# Editing a minibinder against Giardia NIP7

The target was the 60S ribosome subunit biogenesis protein NIP7 homolog from Giardia intestinalis.

Target sequence: MRELKPEEVETVFGKLAKYIGKNVEKLIDRNDGKYVFRVLKDRVYYMSQQLEKMASNIPRKQLIGSGLLIGKFTHHKKFHIKITALPLLAVFAPYRIRITPASELSFLYKNDVMKSHITHMSEGIPDNAGVVIVSADDQPVGFGVTTKSGNEALNSDPASKIVIHQADVGEFLRDQDTMF

Starting binder sequence: ESEALRRLRREIFRFGLRVLREKPSREEIRRRLEEFVEEAKRRYDPDDPEIMVLLYGFEEFMRDWAEAMERQRQ

Folding the sequences together gives this model.
Amino acid sequence: MRELKPEEVETVFGKLAKYIGKNVEKLIDRNDGKYVFRVLKDRVYYMSQQLEKMASNIPRKQLIGSGLLIGKFTHHKKFHIKITALPLLAVFAPYRIRITPASELSFLYKNDVMKSHITHMSEGIPDNAGVVIVSADDQPVGFGVTTKSGNEALNSDPASKIVIHQADVGEFLRDQDTMF
Amino acid sequence: ESEALRRLRREIFRFGLRVLREKPSREEIRRRLEEFVEEAKRRYDPDDPEIMVLLYGFEEFMRDWAEAMERQRQ
Repeated sequence: MRELKPEEVETVFGKLAKYIGKNVEKLIDRNDGKYVFRVLKDRVYYMSQQLEKMASNIPRKQLIGSGLLIGKFTHHKKFHIKITALPLLAVFAPYRIRITPASELSFLYKNDVMKSHITHMSEGIPDNAGVVIVSADDQPVGFGVTTKSGNEALNSDPASKIVIHQADVGEFLRDQDTMF
Repeated sequence: ESEALRRLRREIFRFGLRVLREKPSREEIRRRLEEFVEEAKRRYDPDDPEIMVLLYGFEEFMRDWAEAMERQRQ
């Protein structure tokens, strides 16, 4: 595995910052030690420094992956965050939206979140902000991007689209290779 | 890819499915994870770097999952 190039750091951290904001630097120096980002082919992984040292003992051709798959680069040098990043986003992202049990299935089928689906929102959510979607049981179920600020969403019609779907945990069920 | 590595990957997948389906508390997840890791250390070769990288990577993933659930309650 190799380090991110400077332009790759800007791209990956720019995408993560949509969800985590200025706290992206907290991903490196965590309470339980240092963490690193590494690249294998087009995939970006995140892991403890200890795990990265263990992975360095595996020949690159044999290494399938190590740690948390954050996402993948595209042919156009863009970066897409994958559902496997959800635990990291859920820990560090300031903005969350809770949805009804009935609407959870709709979200897991890649549908956007409507005003009527929402039971709670974090305070101060901007428009065009990354948010984590949680179930009625507060289990993270995916993430998306807001179309309106939290205040605007409160005053919206029940059928108004509030969050554009980006990823959901149903992807684990459909693609076992994305787990690890 | 070894047969042992494929077997561990399937066990990890099944663990994840149970968490998604059963929605256990964060304390239950931590307890199940500890038991899973200790059992895997007994059944798999601790000197196999591919096995240990997969196992400890999964442990890091699931610790963040449990912490994320704790944070939702605050």

None of these binders was made or tested, and every structure and binding effect described here is a prediction.

## F13M+V53I

The binder's Phe13, in helix 1, lay against the target's Gln176 and Met179. Val53, in helix 3, sat among target residues Leu51, Met54, Ala55, Ile58 and Ser66. Editing both was computed to be unfavorable, and the starting design remained the incumbent.

Ile53 kept the valine's neighbors, while Met13 shifted to the target's Thr178. The binder's Leu20 and Lys23 also lost contacts. Removing the aromatic ring may have unsettled helix 1, though the bulkier isoleucine could also be responsible.

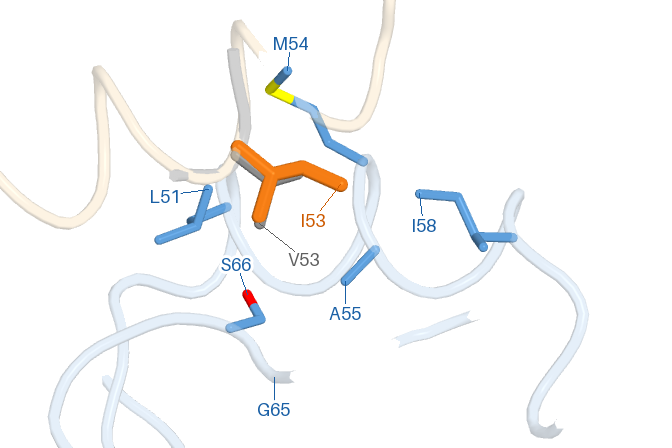
V53I beside the target's Leu51, Met54, Ala55 and Ile58, with the old side chain in gray, the new one in orange and target residues in blue. Only one of the repeated predictions is pictured each time, with dashes for its possible hydrogen bonds; the description keeps to bonds found in a majority of the models.

## L20M+E60S

Leu20, in binder helix 1, rested on the target's Val169 and Phe172. Glu60, in helix 3, touched target Leu51 and hydrogen-bonded to both the backbone and side chain of Ser48. This variant underperformed badly in silico and was dropped.

It could not be placed reliably on the target. Serine is probably too short to replace the glutamate's bonds, but the two edits could not be judged separately.

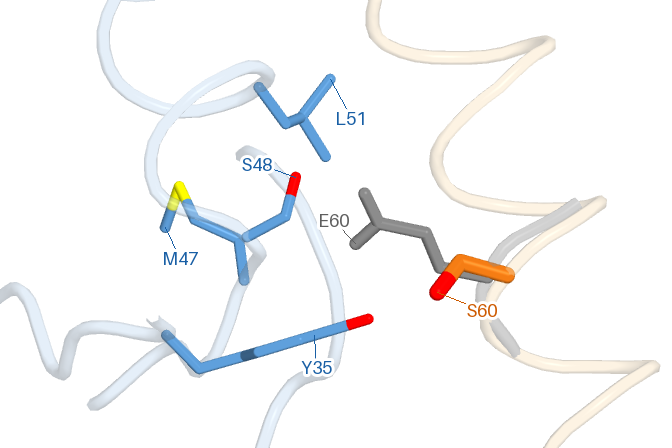
E60S near the target's Ser48 and Leu51, with the variant overlaid on the earlier design's pose.

## K23R

Lys23, in a binder loop, formed salt bridges with the target's Glu104 and Asp137 and leaned on Gln139. Arginine left predicted binding essentially unchanged, so the incumbent stayed.

Arg23 retained Glu104 and Gln139 but lost the Asp137 bridge. Either positive side chain seemed acceptable beside this acidic patch.

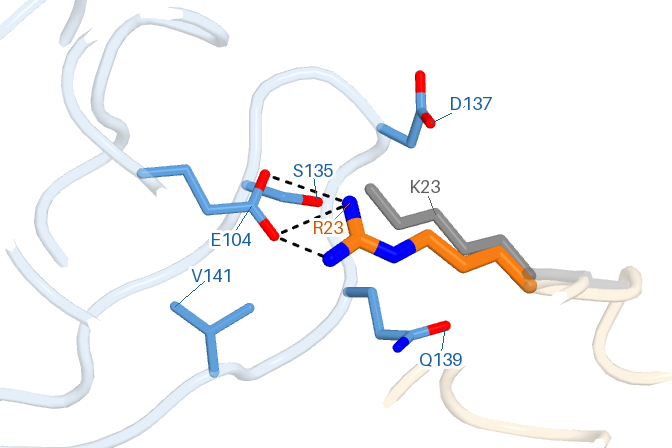
K23R with the target's Glu104, Asp137 and Gln139.

## L20V+L54Y

These edits replaced the binder's Leu20, next to target Val169 and Phe172, and Leu54, which met the target's terminal Phe180 from helix 3. The predicted effect was strongly negative, and neither was kept.

The shorter Val20 only grazed its partners, while Tyr54 still reached Phe180. Lost hydrophobic packing is a plausible cause, although the tyrosine's bulk may have contributed.

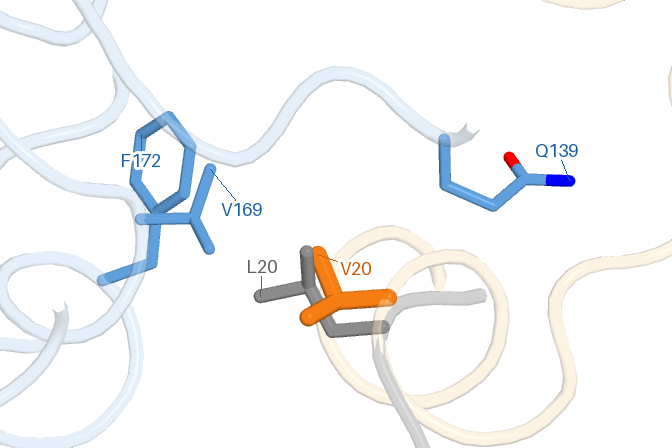
L20V opposite the target's Val169 and Phe172.

## F13D+F58L

The binder's Phe13 contacted target Gln176 and Met179, and Phe58, in helix 3, contacted Phe180. With both rings replaced, the variant was predicted to bind much more weakly and was set aside.

Asp13 scarcely reached the target's Thr178 and Met179. Leu58 held on to Phe180, but binder Leu54 lost it, and binder Arg71 lost a backbone hydrogen bond. A new salt bridge from binder Arg63 to target Asp32 did not compensate. Smaller side chains, one of them charged, probably covered the target's hydrophobic tail poorly.

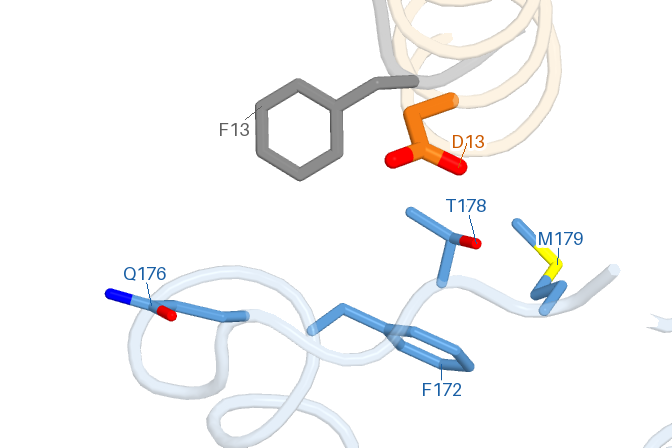
F13D near the target's Gln176, Thr178 and Met179.

## Q72W

Near the end of binder helix 3, Gln72 hydrogen-bonded to the target's Arg96 and touched Val134 and Asp138. Tryptophan here was expected to hurt, and the incumbent stood.

Trp72 lay against Arg96, bonded to it through its own backbone and also bonded to the backbone of target Ala90. It gave up Val134 and Asp138, however, and the distant binder Val53 lost target Ser66. The large ring may have nudged the whole helix.

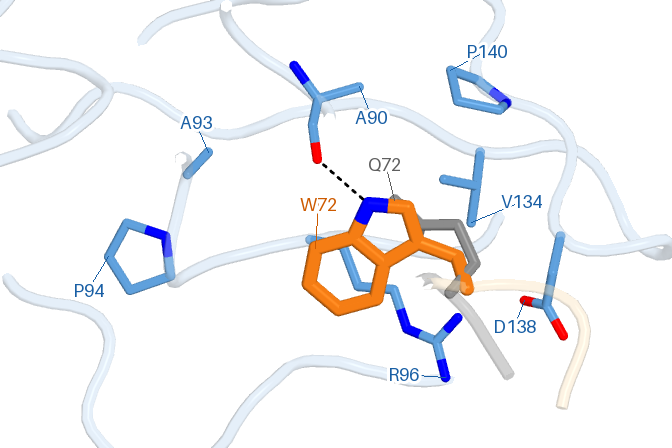
Q72W among the target's Ala90, Arg96, Val134 and Asp138.

## V53T

The binder's Val53 occupied the mostly hydrophobic pocket around target Leu51, Met54, Ala55 and Ile58. Threonine was computed to be highly unfavorable and was rejected.

No dependable pose emerged. Threonine has nearly the shape of valine but trades a methyl for a hydroxyl, so the likely cost was burying a polar group in a greasy pocket.

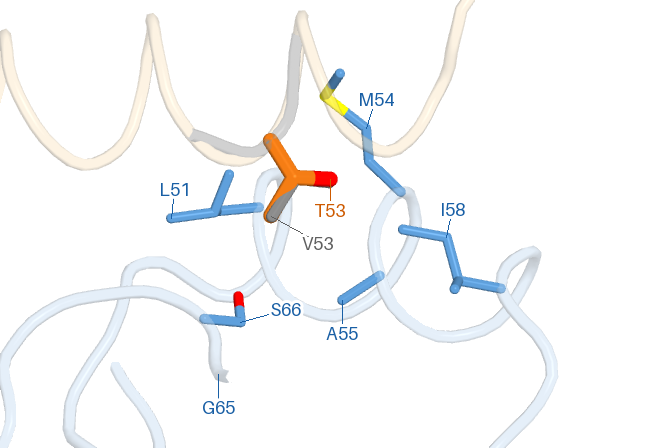
V53T superimposed on the earlier design's pose, beside the target's Leu51, Met54, Ala55 and Ile58.

## G57V

Gly57, in binder helix 3, made only glancing contact with the target's Leu51, Gly67 and Phe180. With valine there, predicted binding was far weaker, and the glycine stayed.

This variant also lacked a trustworthy pose. The helix probably passes so close to the target here that a branched side chain has no room. Sparse contact need not mean empty space.

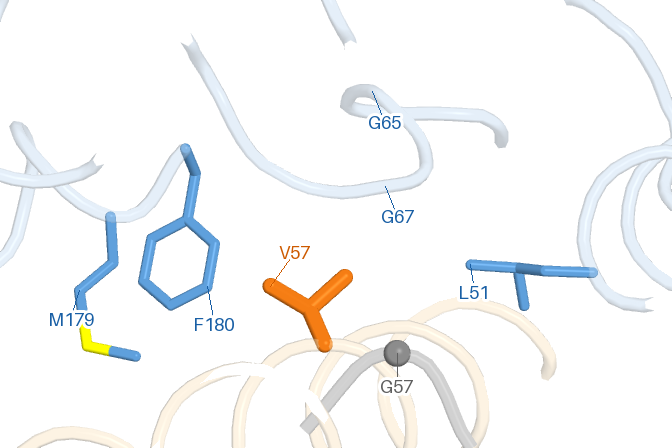
G57V facing the target's Leu51, Gly67 and Phe180.

## E1M+K23R

Glu1, at the binder's N-terminus, touched the target's Ile64, while Lys23 bridged target Glu104 and Asp137. This pair outperformed the starting design in silico and became the incumbent.

Met1 kept the Ile64 contact, offering a hydrophobic partner in place of a charge. Arg23 now held both salt bridges and added a hydrogen bond to target Ser135. Since K23R alone had been neutral, the gain presumably came from the methionine or from the combination.

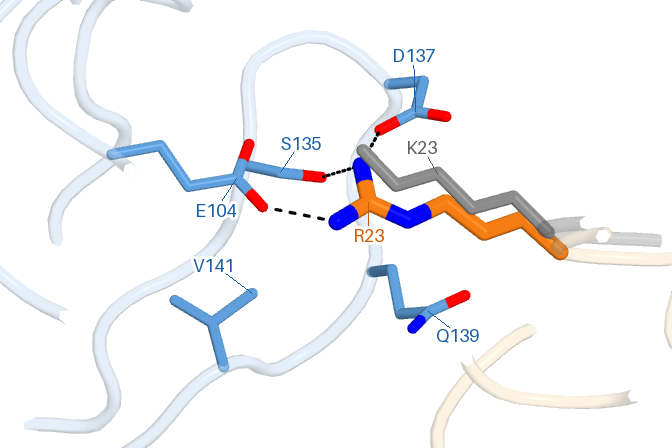
K23R alongside the target's Glu104, Ser135 and Asp137.

## A68V+R71D

In binder helix 3, Ala68 lightly brushed the target's Pro87, Ala90, Val91 and Pro140. Arg71 hydrogen-bonded to the backbone of target Val91 and Ala93, despite lying near the like-charged Arg96. The double edit was expected to hurt considerably and was not carried forward.

Val68 made firmer contact with Ala90, Val91 and Pro140, but Asp71 had no stable partner, and binder Glu67 lost Val91. Aspartate cannot donate the arginine's hydrogen bonds, which may have mattered more than relieving repulsion. Crowding by the valine was also possible.

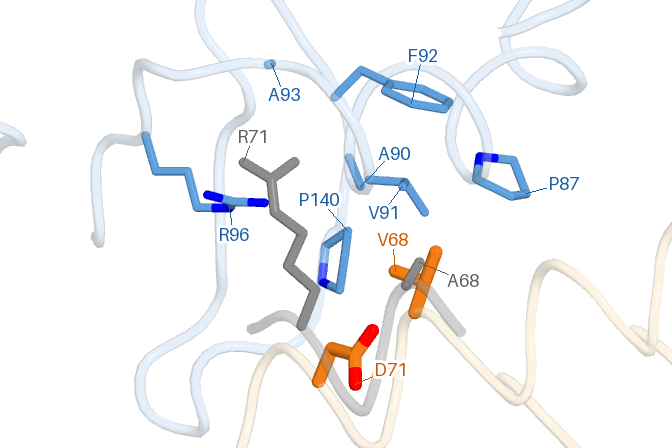
A68V+R71D with the target's Ala90, Val91, Ala93 and Arg96.

## D64L

Asp64, in binder helix 3, formed a salt bridge with the target's Arg30. Exchanging it for leucine had a large positive predicted effect, and this variant took over as the incumbent.

Leu64 nestled against target Pro87 and Leu88, while the binder's Glu67 picked up the bridge to Arg30. The aspartate had apparently been holding a charge against a hydrophobic surface. Leucine could bury that surface while a neighbor supplied the ion pair.

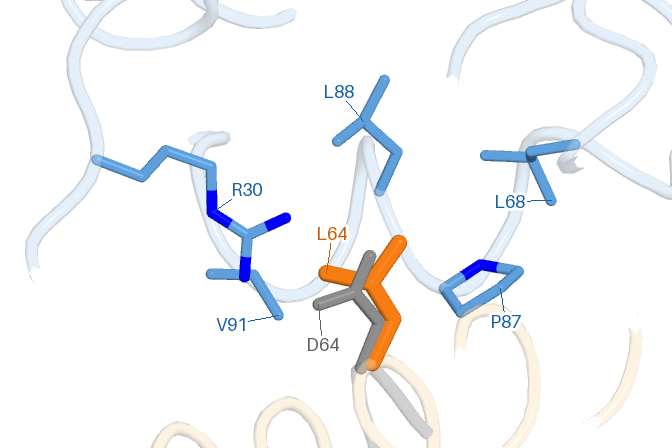
D64L next to the target's Arg30, Pro87 and Leu88.

## Q72E

In the new incumbent, binder Gln72 hydrogen-bonded to target Arg96 and touched Val134, Asp138 and Pro140. Glutamate made no appreciable difference in silico and was not adopted.

Glu72 formed no lasting contact, even with Arg96 nearby. New hydrogen bonds, from the backbone of binder Ala68 to Arg96 and from binder Arg71 to the backbone of target Ala90, may have offset the loss. Binder Arg73 also came near the like-charged target Arg98.

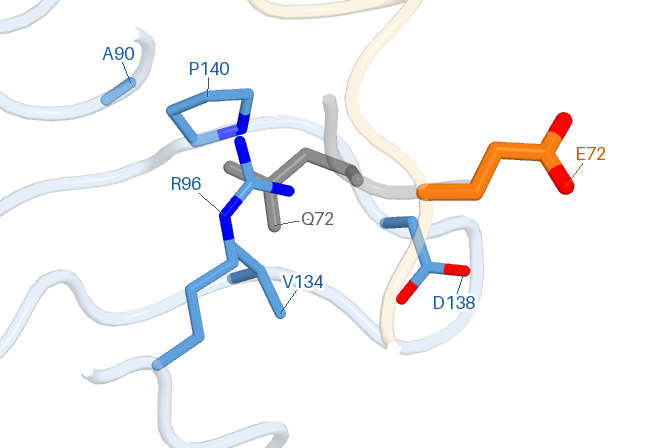
Q72E near the target's Arg96, Val134, Asp138 and Pro140.

## E60V

The binder's Glu60 was hydrogen-bonded to target Ser48 and lay against Leu51. The valine variant was predicted to bind more weakly, leaving the incumbent in place.

Val60 did not engage the target consistently, and binder Arg9 lost a salt bridge to target Asp177. This site seemed to need a long side chain with a polar tip, consistent with the earlier variant containing serine.

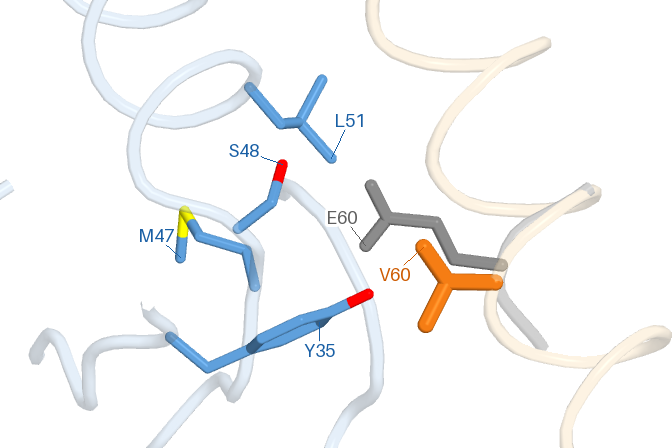
E60V opposite the target's Ser48 and Leu51.

## R9Q+E67Q

Arg9, in binder helix 1, paired with the target's Asp177 and touched Ile64. Glu67, in helix 3, paired with target Arg30 and touched Val91. Neutralizing both was computed to be roughly neutral, and the incumbent was retained.

Gln9 kept only Ile64, and Gln67 hardly met its former partners. Binder Gln72 lost target Arg96 and Val134, while the backbone of binder Ala68 gained a bond to Arg96. The salt bridges may have been worth little, as is common when water competes for the charges.

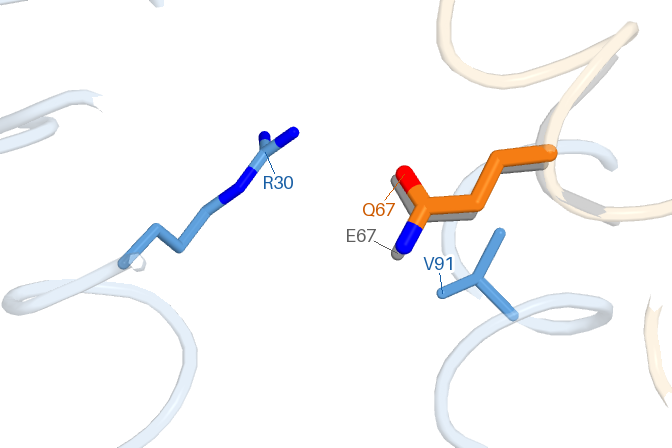
E67Q beside the target's Arg30 and Val91.

## G16L+M69R

Gly16, in binder helix 1, just skimmed the target's Met179, and Met69, in helix 3, rested against target Gln139. Together the edits were expected to help, and both entered the incumbent.

Leu16 reached target Phe172, and Arg69 hydrogen-bonded to the backbone of target Asp137 and Asp138. Nearby, binder Phe58 moved from Phe180 to Met179, and Glu67 released Arg30 and Val91. Filling a hydrophobic gap and placing a positive donor by an acidic loop are both plausible benefits, but neither was tried alone.

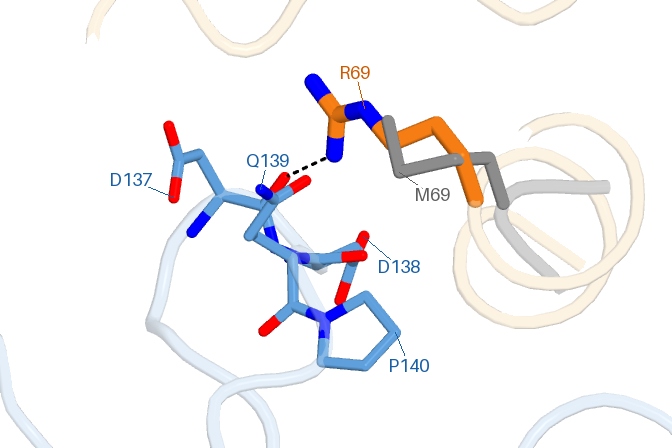
M69R with the target's Asp137, Asp138 and Gln139.

## L20P

The binder's Leu20 still lay against target Val169 and Phe172. The proline variant underperformed in silico and was discarded.

Pro20 kept only Val169. Binder Leu17 and Trp65 picked up Phe172, but Arg9 lost target Asp177 and Phe180, and Arg23 lost Ser135. Proline lacks both leucine's reach and a backbone NH, so it may have distorted helix 1.

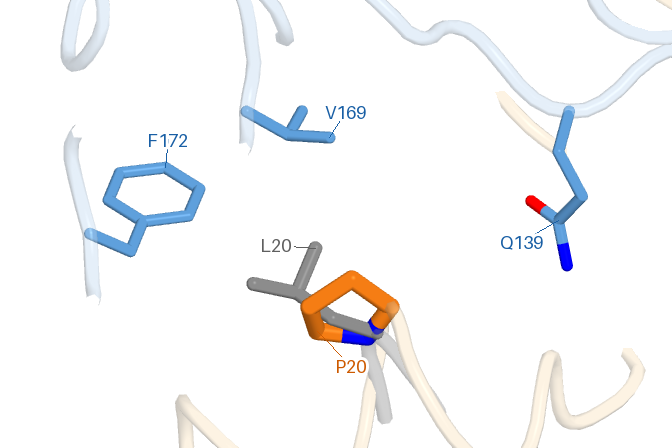
L20P facing the target's Val169 and Phe172.

## The final design

The best design carried E1M+G16L+K23R+D64L+M69R. It was predicted to bind much more tightly than the start, with a confidently modelled interface.

Final binder sequence: MSEALRRLRREIFRFLLRVLRERPSREEIRRRLEEFVEEAKRRYDPDDPEIMVLLYGFEEFMRLWAEARERQRQ

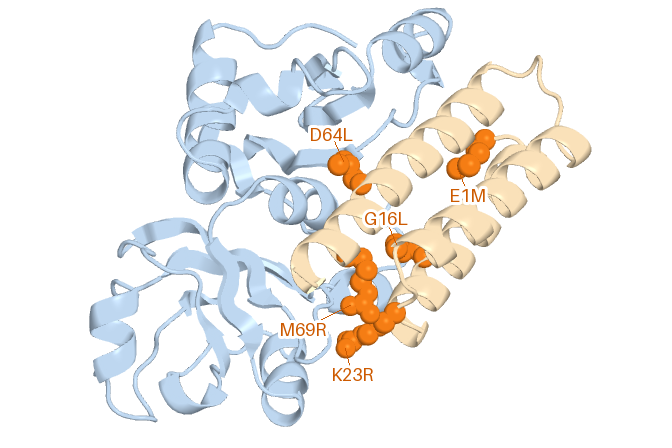
The final complex, with the target in pale blue, the binder in pale orange and the side chains that differ from the start as orange spheres.

## What this target wants

The predictions favor a hydrophobic center on binder helix 3. That means valine at 53 for the pocket around target Leu51 and Ile58, glycine at 57, and leucine at 64 against target Pro87 and Leu88, the clearest single gain. Binder Leu54, Phe58, Phe61 and Trp65 complete this face. On helix 1, the favored designs cover the target's C-terminal region with Phe13, Leu16, Leu17 and Leu20, and Met1 meets target Ile64, though several of these preferences rest on paired edits or were never varied.

At the edges, the predictions favor long polar side chains: binder Glu60 for target Ser48, a positive residue at 23 for Glu104 and Asp137, and probably arginines at 69 and 71 for the target's backbone. The charges at binder positions 9 and 67 appeared dispensable, and position 72 accepted glutamine or glutamate.

The computed results argue against a polar group at binder position 53, a branched side chain at 57, aspartate at 64, a short side chain at 60, proline at 20 and tryptophan at 72.